# Fitting a minibinder to an Imm21 family immunity protein

The site on this Imm21 family immunity protein from Roseobacteraceae mixes aromatic side chains, acidic residues and a glycine-rich loop. A binder must cover this uneven surface while compensating for the water it strips from polar groups. All structures and outcomes here are computed, with binding predicted from a model's assessment of the interface and never measured.

Target sequence: MTTSYDWIDTAGGPFLLIEEDLLPSWRGTEGWTFETHGDDDSDYSRACEVQDWVAPITCGTGLAYVLGGDVGALTWIETQGFDGGFLVQWLGIDDEAEILPALRSPQMTELLASDKAEKCTITVKEPGALRLLQAAEIGDNIVAPTLSLRLQAGTYRVSSACSETETLIIIVRRLMRQELSMHPDP

Starting binder, 65 residues: RRFRFRYTIVFVFLDDDGDLYIVLYDPYEDEYIVYRLPDGVSEDDIDGMSEKQLYQLIFNLKYRP

Backbone model:
Amino acid sequence: MTTSYDWIDTAGGPFLLIEEDLLPSWRGTEGWTFETHGDDDSDYSRACEVQDWVAPITCGTGLAYVLGGDVGALTWIETQGFDGGFLVQWLGIDDEAEILPALRSPQMTELLASDKAEKCTITVKEPGALRLLQAAEIGDNIVAPTLSLRLQAGTYRVSSACSETETLIIIVRRLMRQELSMHPDP
Amino acid sequence: RRFRFRYTIVFVFLDDDGDLYIVLYDPYEDEYIVYRLPDGVSEDDIDGMSEKQLYQLIFNLKYRP
């Protein structure tokens, strides 16, 4: 039995992770015309300046998150319990059946723990409210496919790296829900 | 850096009615895509676009024709 993934594409430019209540504030390519070729102050243009694999960007009264490395289709692979998962971006995959074994491998765990991996934090305010779409979208008039991430509310550590084997080249962004920790007294 | 335009512009052409078309190659899907450019877009406009501007154009051609 073969696992089927829901891949979404971008026509160009980065993907965006954003909570549903912020979508009306994301204006994407608004203000672009065929005559003007857009301008540098659009939300899309701001997103294109992000060089990191994950970075926060202001959106209305909150934060959205830009996913750099903007070529290749993207999918979301959740863990049980809705406390994390993997954003997997296609750079070269011979066989999709190899994705899960690669994500579960000791090599992947070591890579994502290492200082080769980019680290950041994201915050989810409402459970199940996080949406993945092209940064070019206008948030209250979405026209292309999107994905919904079913995550509990909380703070997530994100570890991101490019993973390459002979048959699998992907950008992996691992989301892990953080538990609040108490530092012991000295 | 890893940010780049996804498509390769293969060529731009005029048909017999004077409509302008752009032909793109998608290396990730291994396919050719043809879009009719709206009135007011010239070949010189396309030649002058940055990658970011070209991304915006292609998104609009594909999803907001």
């Amino acid at each position: 039995m073969t696992t089927s993934y829901d891949w979404i594409d971008t026509a160009g430019g980065p993907f965006l992770l954003i909570e549903e209540d912020l979508l009306p504030s994301w204006r994407g390519t608004e203000g672009w015309t065929f005559e003007t070729h857009g301008d540098d102050d659009s939300d899309y243009s701001r997103a294109c300046e992000v060089q990191d694999w994950v970075a926060p960007i202001t959106c209305g009264t909150g934060l959205a998150y830009v996913l750099g490395g903007d070529v290749g289709a993207l999918t979301w692979i959740e863990t049980q319990g809705f406390d994390g998962g993997f954003l997997v971006q296609w750079l070269g995959i011979d066989d999709e059946a190899e994705i899960l074994p690669a994500l579960r491998s000791p090599q992947m765990t070591e890579l994502l723990a290492s200082d080769k991996a980019e680290k950041c934090t994201i915050t989810v305010k409402e459970p199940g409210a996080l949406r993945l779409l092209q940064a070019a979208e206008i948030g209250d008039n979405i026209v292309a496919p999107t994905l919904s991430l079913r995550l509990q509310a909380g703070t997530y550590r994100v570890s991101s790296a490019c993973s390459e084997t002979e048959t699998l080249i992907i950008i992996v962004r691992r989301l892990m829900r953080q538990e609040l920790s108490m530092h012991p007294d000295p | 850096r890893r940010f780049r335009f996804r498509y390769t512009i293969v060529f731009v052409f005029l048909d017999d009615d004077g409509d302008l078309y752009i032909v793109l190659y998608d290396p990730y899907e291994d396919e050719y895509i043809v879009y009719r450019l709206p009135d007011g877009v010239s070949e010189d406009d396309i030649d002058g676009m940055s990658e970011k501007q070209l991304y915006q154009l292609i998104f609009n051609l594909k999803y907001r024709p």

The binder's second helix runs past target Trp32, Phe34, Tyr44 and the Ala11–Gly13 loop, ending near target Val143. Every substitution is in the binder, and each mutant is compared with the parent sequence, the best design up to that point.

## The second helix and tail

With Tyr55Phe, Tyr63Phe and Arg64Asp together, predicted affinity falls, and the parent sequence stays. In the parent, Tyr55 lies against target Gly12, Gly13 and Tyr44, Tyr63 against target Val143 and Ala144, and Arg64 hydrogen-bonds to the target's Asn141 backbone. The mutant removes hydroxyls and reverses a charge near an acidic surface, but it cannot be placed reliably, so the cause is unresolved.

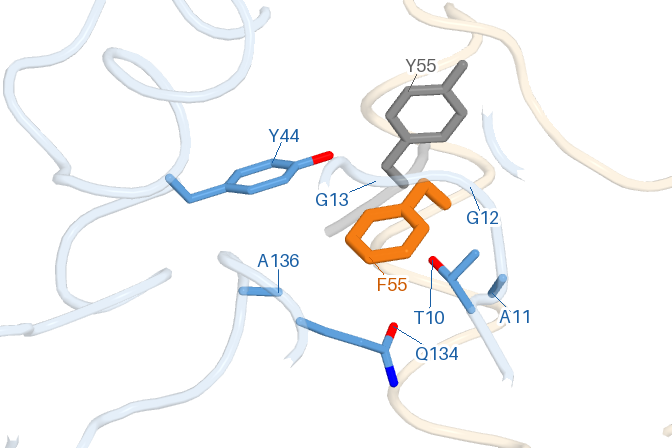
Tyr55Phe near target Ala11, Gly12, Gly13 and Tyr44, with the old side chain gray, the new one orange and target residues blue. In every panel, a dashed line is a polar contact in that particular model; a bond that most other predictions lack is treated as absent in the text.

## The binder's loops and first helix

Val41Leu leaves predicted affinity about level and is not kept. Either side chain at this loop position rests on target Phe34, so the extra carbon seems to add little. A new hydrogen bond from binder Tyr28 to target Asp70 brings no evident benefit either.

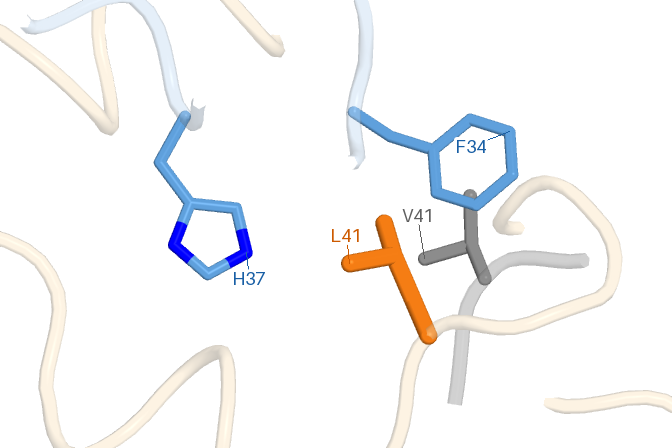
Val41Leu beside target Phe34 and His37.

The modelled interface holds steady under Phe3Tyr, Arg4Phe and Asp45Phe, which are set aside. Tyr3 settles against target Asp70, while position 4 remains marginal. In the first helix, Phe45 extends the aspartate's contact with target His37 to Phe34 and Glu35. Binder Lys52 loses its hydrogen bond to target Ser45, so gains and losses may cancel.

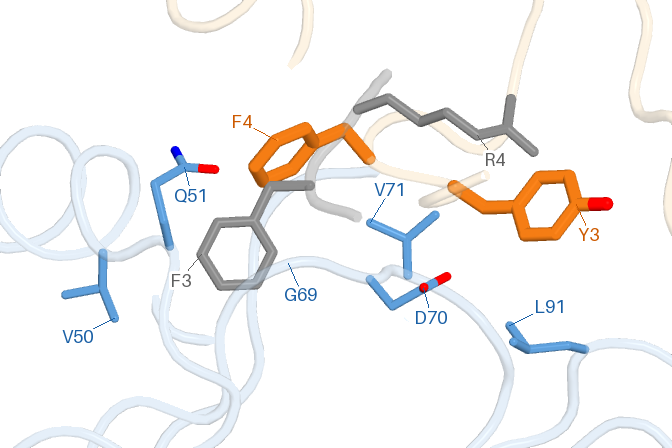
Phe3Tyr and Arg4Phe near target Gly69, Asp70 and Val71, with the old binder overlaid on the new pose.

Tyr28Phe makes no appreciable difference to the modelled interaction, and the parent sequence stands. This loop ring still meets target Gly72 and now also Val71, suggesting that the hydroxyl is dispensable.

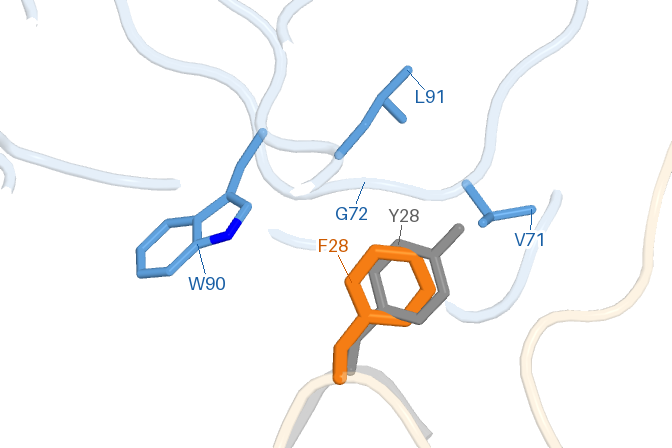
Tyr28Phe beside target Val71 and Gly72.

Predicted affinity is likewise unmoved by Arg1Met, which is dropped. The N-terminal arginine only grazes target Gln51 and methionine finds no lasting partner, so little appears to be at stake.

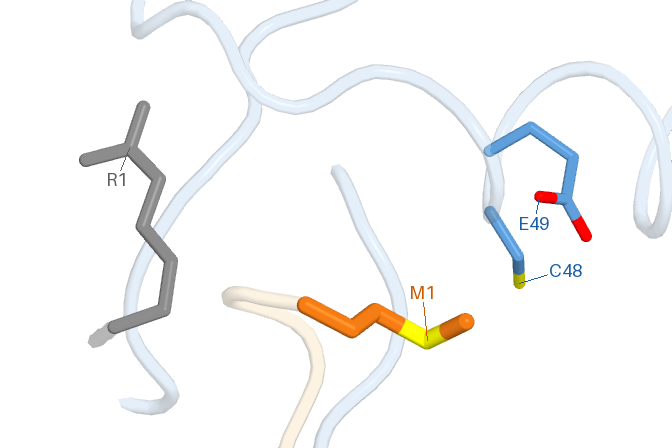
Arg1Met near target Cys48 and Glu49, with the old binder overlaid on the new pose.

With Tyr28Ser, the modelled interface is much as before, and tyrosine stays. Serine gives up the contact with target Gly72, while binder Glu29 no longer sits near the like-charged target Asp9. Unless that relief masks a loss, the ring itself contributes little.

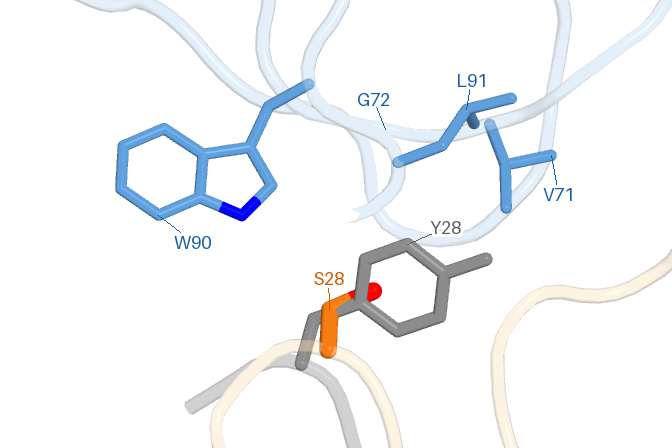
Tyr28Ser near target Val71 and Gly72.

Arg4Thr neither raises nor lowers predicted affinity noticeably and is not adopted. Arginine merely brushes target Asp70 and Val71, and threonine is just as loosely engaged with Gly12 and Val71. Elsewhere, added packing by binder Arg6 and Ile58 may offset the loss of the Lys52 hydrogen bond to target Ser45.

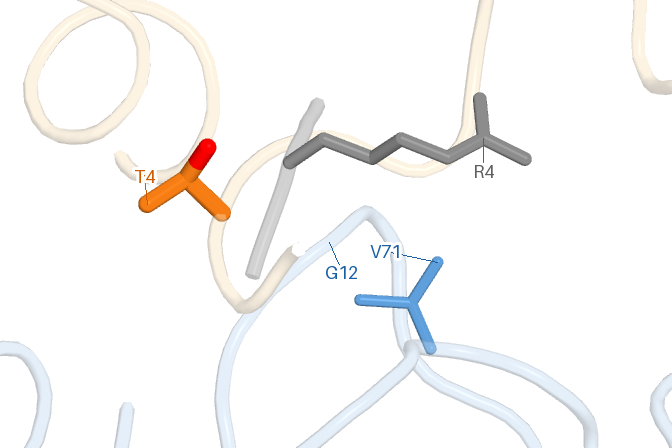
Arg4Thr near target Gly12 and Val71.

## The helix face and the chain termini

When Arg4Glu, Gln53Tyr and Tyr63Arg are combined, the modelled interface deteriorates sharply, and the mutant is discarded. No trustworthy pose emerges. Glu4 could be repelled by target Asp70, Tyr53 could crowd target His37, and Arg63 replaces a ring that covers target Val143 and Ala144. These possibilities cannot be separated.

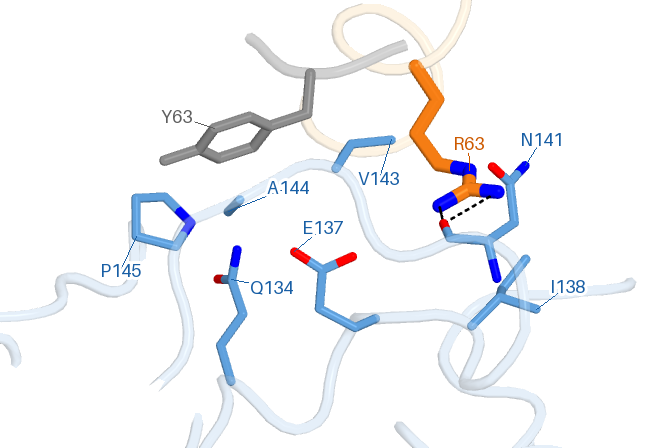
Tyr63Arg near target Val143, Ala144 and Pro145.

Gln56Ala makes the modelled interaction stronger, and this mutant becomes the parent sequence. Glutamine in the second helix touches target Thr29, Trp32 and Tyr44; alanine keeps only the aromatic partners. Binder Lys52 gains a backbone hydrogen bond to target Tyr44, and binder Phe59 reaches target Val143. A methyl group probably lets the helix seat better, without burying a polar amide between rings.

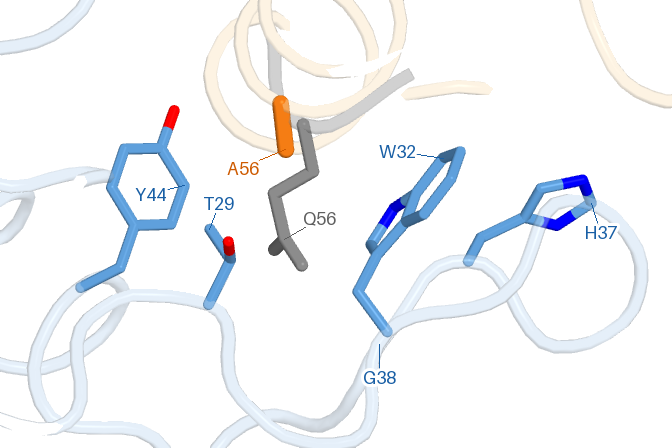
Gln56Ala among target Thr29, Trp32 and Tyr44.

Predicted affinity falls with Arg64Lys, so arginine is retained. In the current parent, this tail residue forms a salt bridge with target Glu137, hydrogen-bonds to the Asn141 backbone and lies against Val143. Lysine only skims target Ile138 and Val143. Positive charge alone seems insufficient without the reach and spread of donors that a guanidinium offers.

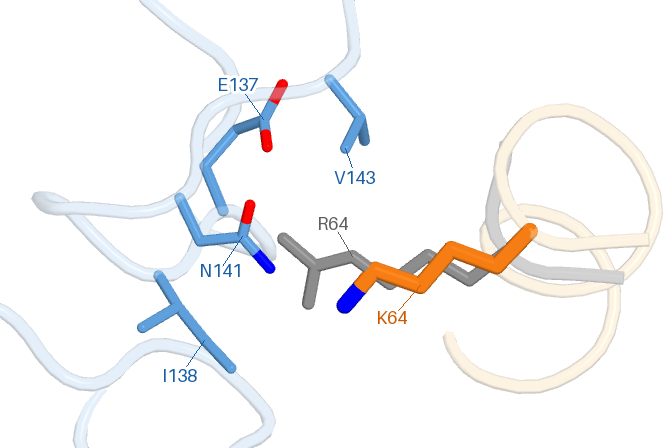
Arg64Lys near target Glu137, Asn141 and Val143.

Phe3Met, Tyr55His and Phe59His together make the modelled interaction weaker and are rejected. Met3 gains packing on target Gly13, Pro14 and Cys48, and His55 adds hydrogen bonds to target Tyr44 and the Gly13 backbone. His59 bonds to target Gln134 but lacks phenylalanine's contact with Val143. Lost nonpolar cover or the cost of burying imidazoles may outweigh these gains, though no single substitution can be blamed.

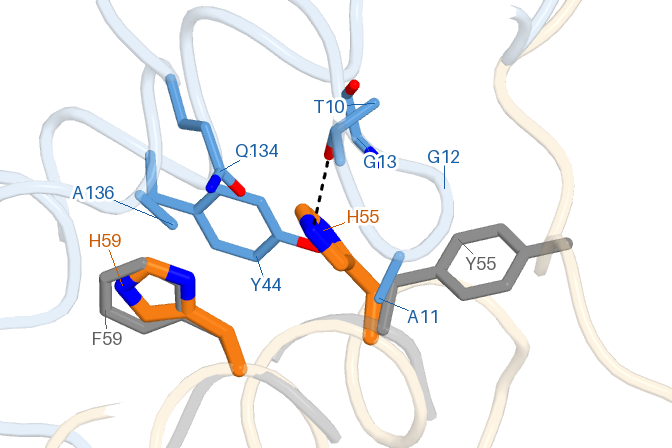
Tyr55His and Phe59His near target Gly13, Tyr44, Gln134 and Ala136.

Under Arg64Tyr the modelled interface deteriorates, leaving the parent sequence in place. Tyrosine preserves the packing on target Val143 but neither the Glu137 salt bridge nor the Asn141 hydrogen bond, and binder Phe59 slips off Val143. As with lysine, the missing polar links are the likely cost.

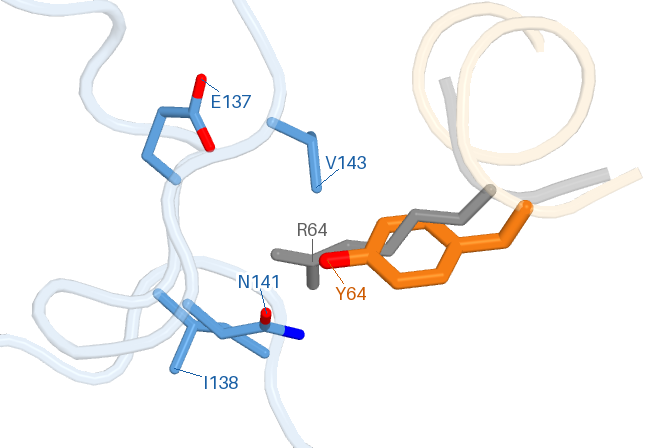
Arg64Tyr near target Glu137, Asn141 and Val143.

For Gln53Asp, Leu57Met and Asn60Met, predicted affinity rises, and all three are carried forward. Where glutamine scarcely reaches target His37, Asp53 packs against it and hydrogen-bonds to target Trp32, presumably at the indole NH. Met57 keeps leucine's contacts with target Trp32 and Phe34, while Met60 extends asparagine's Trp32 contact to Thr29 and Phe34. Flexible, nonpolar methionine plausibly suits these rings, but the credit belongs to the set.

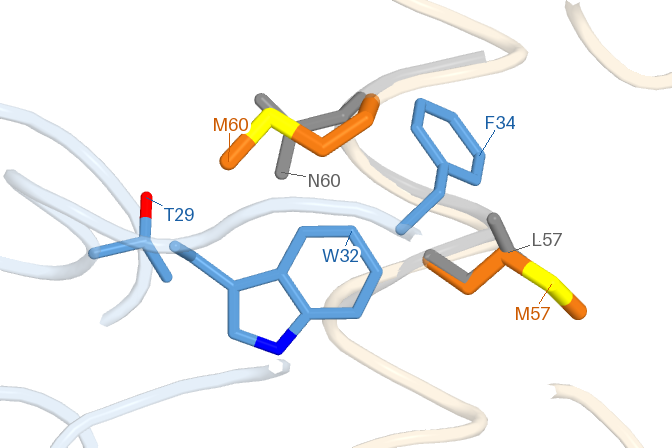
Leu57Met and Asn60Met beside target Thr29, Trp32 and Phe34.

Arg4Ser leaves the modelled interaction essentially unchanged and is passed over. Serine turns a glancing contact with target Asp70 into a hydrogen bond, while binder Tyr55 loses touch with target Ala11. A bond at this edge may be worth little more than one to water.

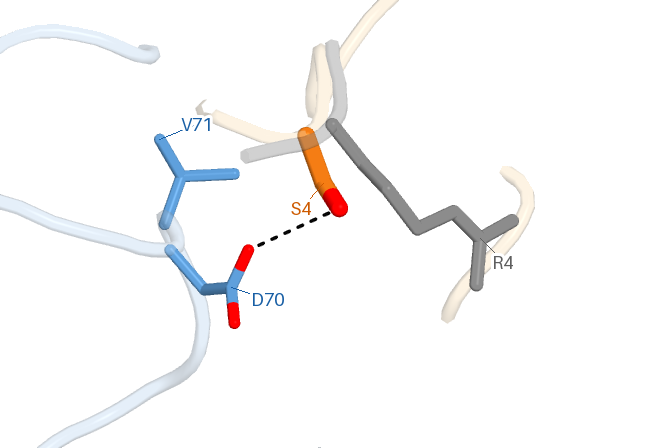
Arg4Ser beside target Asp70 and Val71.

## The glycine loop and the aromatic patch

With Tyr55Asp, the modelled interface improves, giving a new parent sequence. Tyrosine simply lies against target Ala11, Gly12 and Gly13, whereas aspartate hydrogen-bonds to their backbone and to target Tyr44. Glycine leaves the main chain accessible, and a short carboxylate is probably well shaped to accept its NH groups. The surroundings also shift: binder Arg1 gains a salt bridge with target Glu118, and binder Arg6 loses its bond to target Thr10.

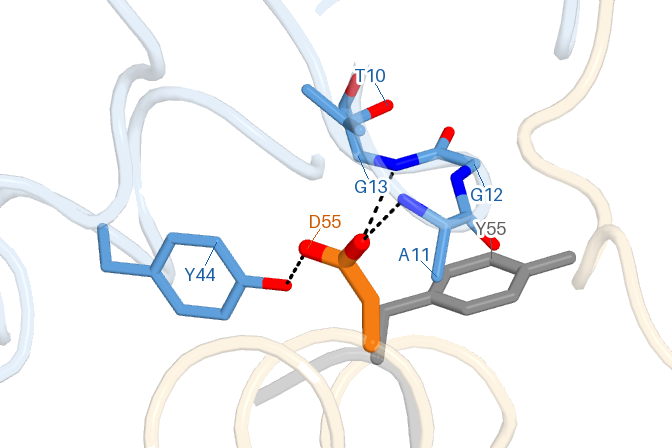
Tyr55Asp beside target Ala11, Gly12, Gly13 and Tyr44.

Asp55Asn keeps predicted affinity roughly where it is, and aspartate remains. Asparagine retains the hydrogen bonds to target Tyr44 and the Ala11 and Gly13 backbone, though the Gly12 bond and binder Arg1's salt bridge disappear. Compact shape and hydrogen bonding therefore seem to matter more than charge.

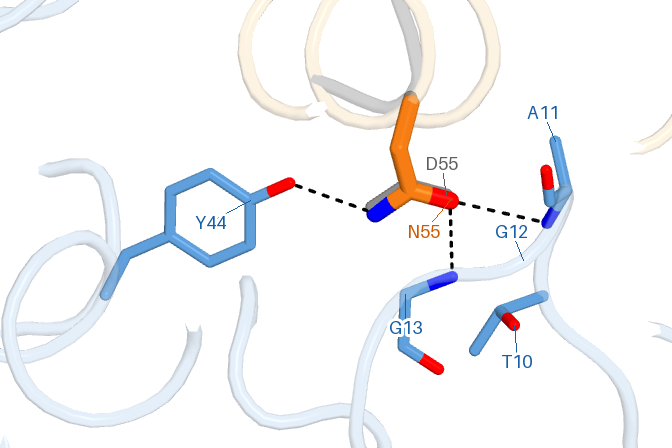
Asp55Asn beside target Ala11, Gly12, Gly13 and Tyr44.

The modelled interaction gets weaker with Pro38Tyr, Val41Arg and Ala56Val, and none is kept. Tyr38 loses proline's contact with target Phe34, although Arg41 still packs there and adds a hydrogen bond to its backbone. Val56 touches target Thr29 as glutamine did, and binder Asp45 loses its backbone bond to target His37. Renewed bulk at 56 could unseat the helix, but the loop substitutions could equally be responsible.

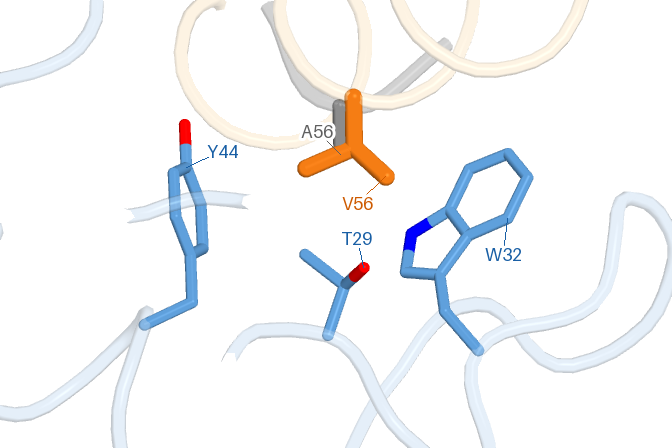
Ala56Val among target Thr29, Trp32 and Tyr44.

## The assembled interface

The best design carries Gln53Asp, Tyr55Asp, Gln56Ala, Leu57Met and Asn60Met, all in the second helix. Its predicted affinity is far above that of the starting binder, and its interface is modelled with confidence.

Final binder: RRFRFRYTIVFVFLDDDGDLYIVLYDPYEDEYIVYRLPDGVSEDDIDGMSEKDLDAMIFMLKYRP

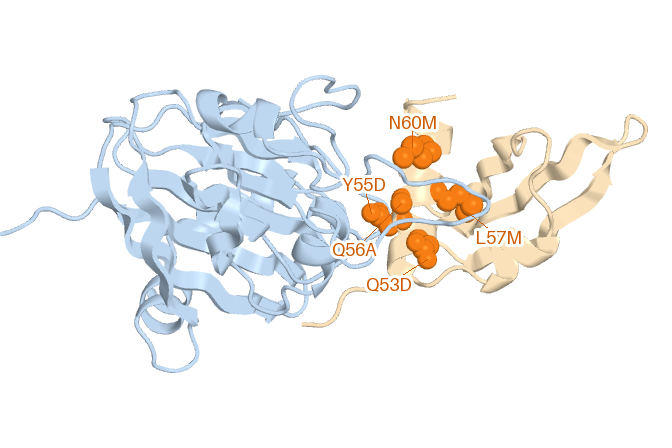
The final complex, with the target pale blue, the binder pale orange and side chains that differ from the start as orange spheres.

The predictions favor a second helix that matches each patch it crosses. Binder position 55 suits a short hydrogen-bond acceptor, aspartate or asparagine, facing the target's Ala11–Gly13 backbone and Tyr44. Position 56 does best with a small alanine against target Trp32 and Tyr44. Methionines at 57 and 60 over target Trp32 and Phe34, with Asp53 bonding to Trp32, are favored as a group.

Arginine is preferred at binder position 64, within reach of target Asn141 and Glu137, and lysine or tyrosine there is best avoided. Binder Phe59 and Tyr63 cover target Val143 and seem worth keeping, although they are changed only in combinations that fare worse. Single substitutions at binder positions 1, 4, 28 and 41 offer little predicted gain, even when they add a contact.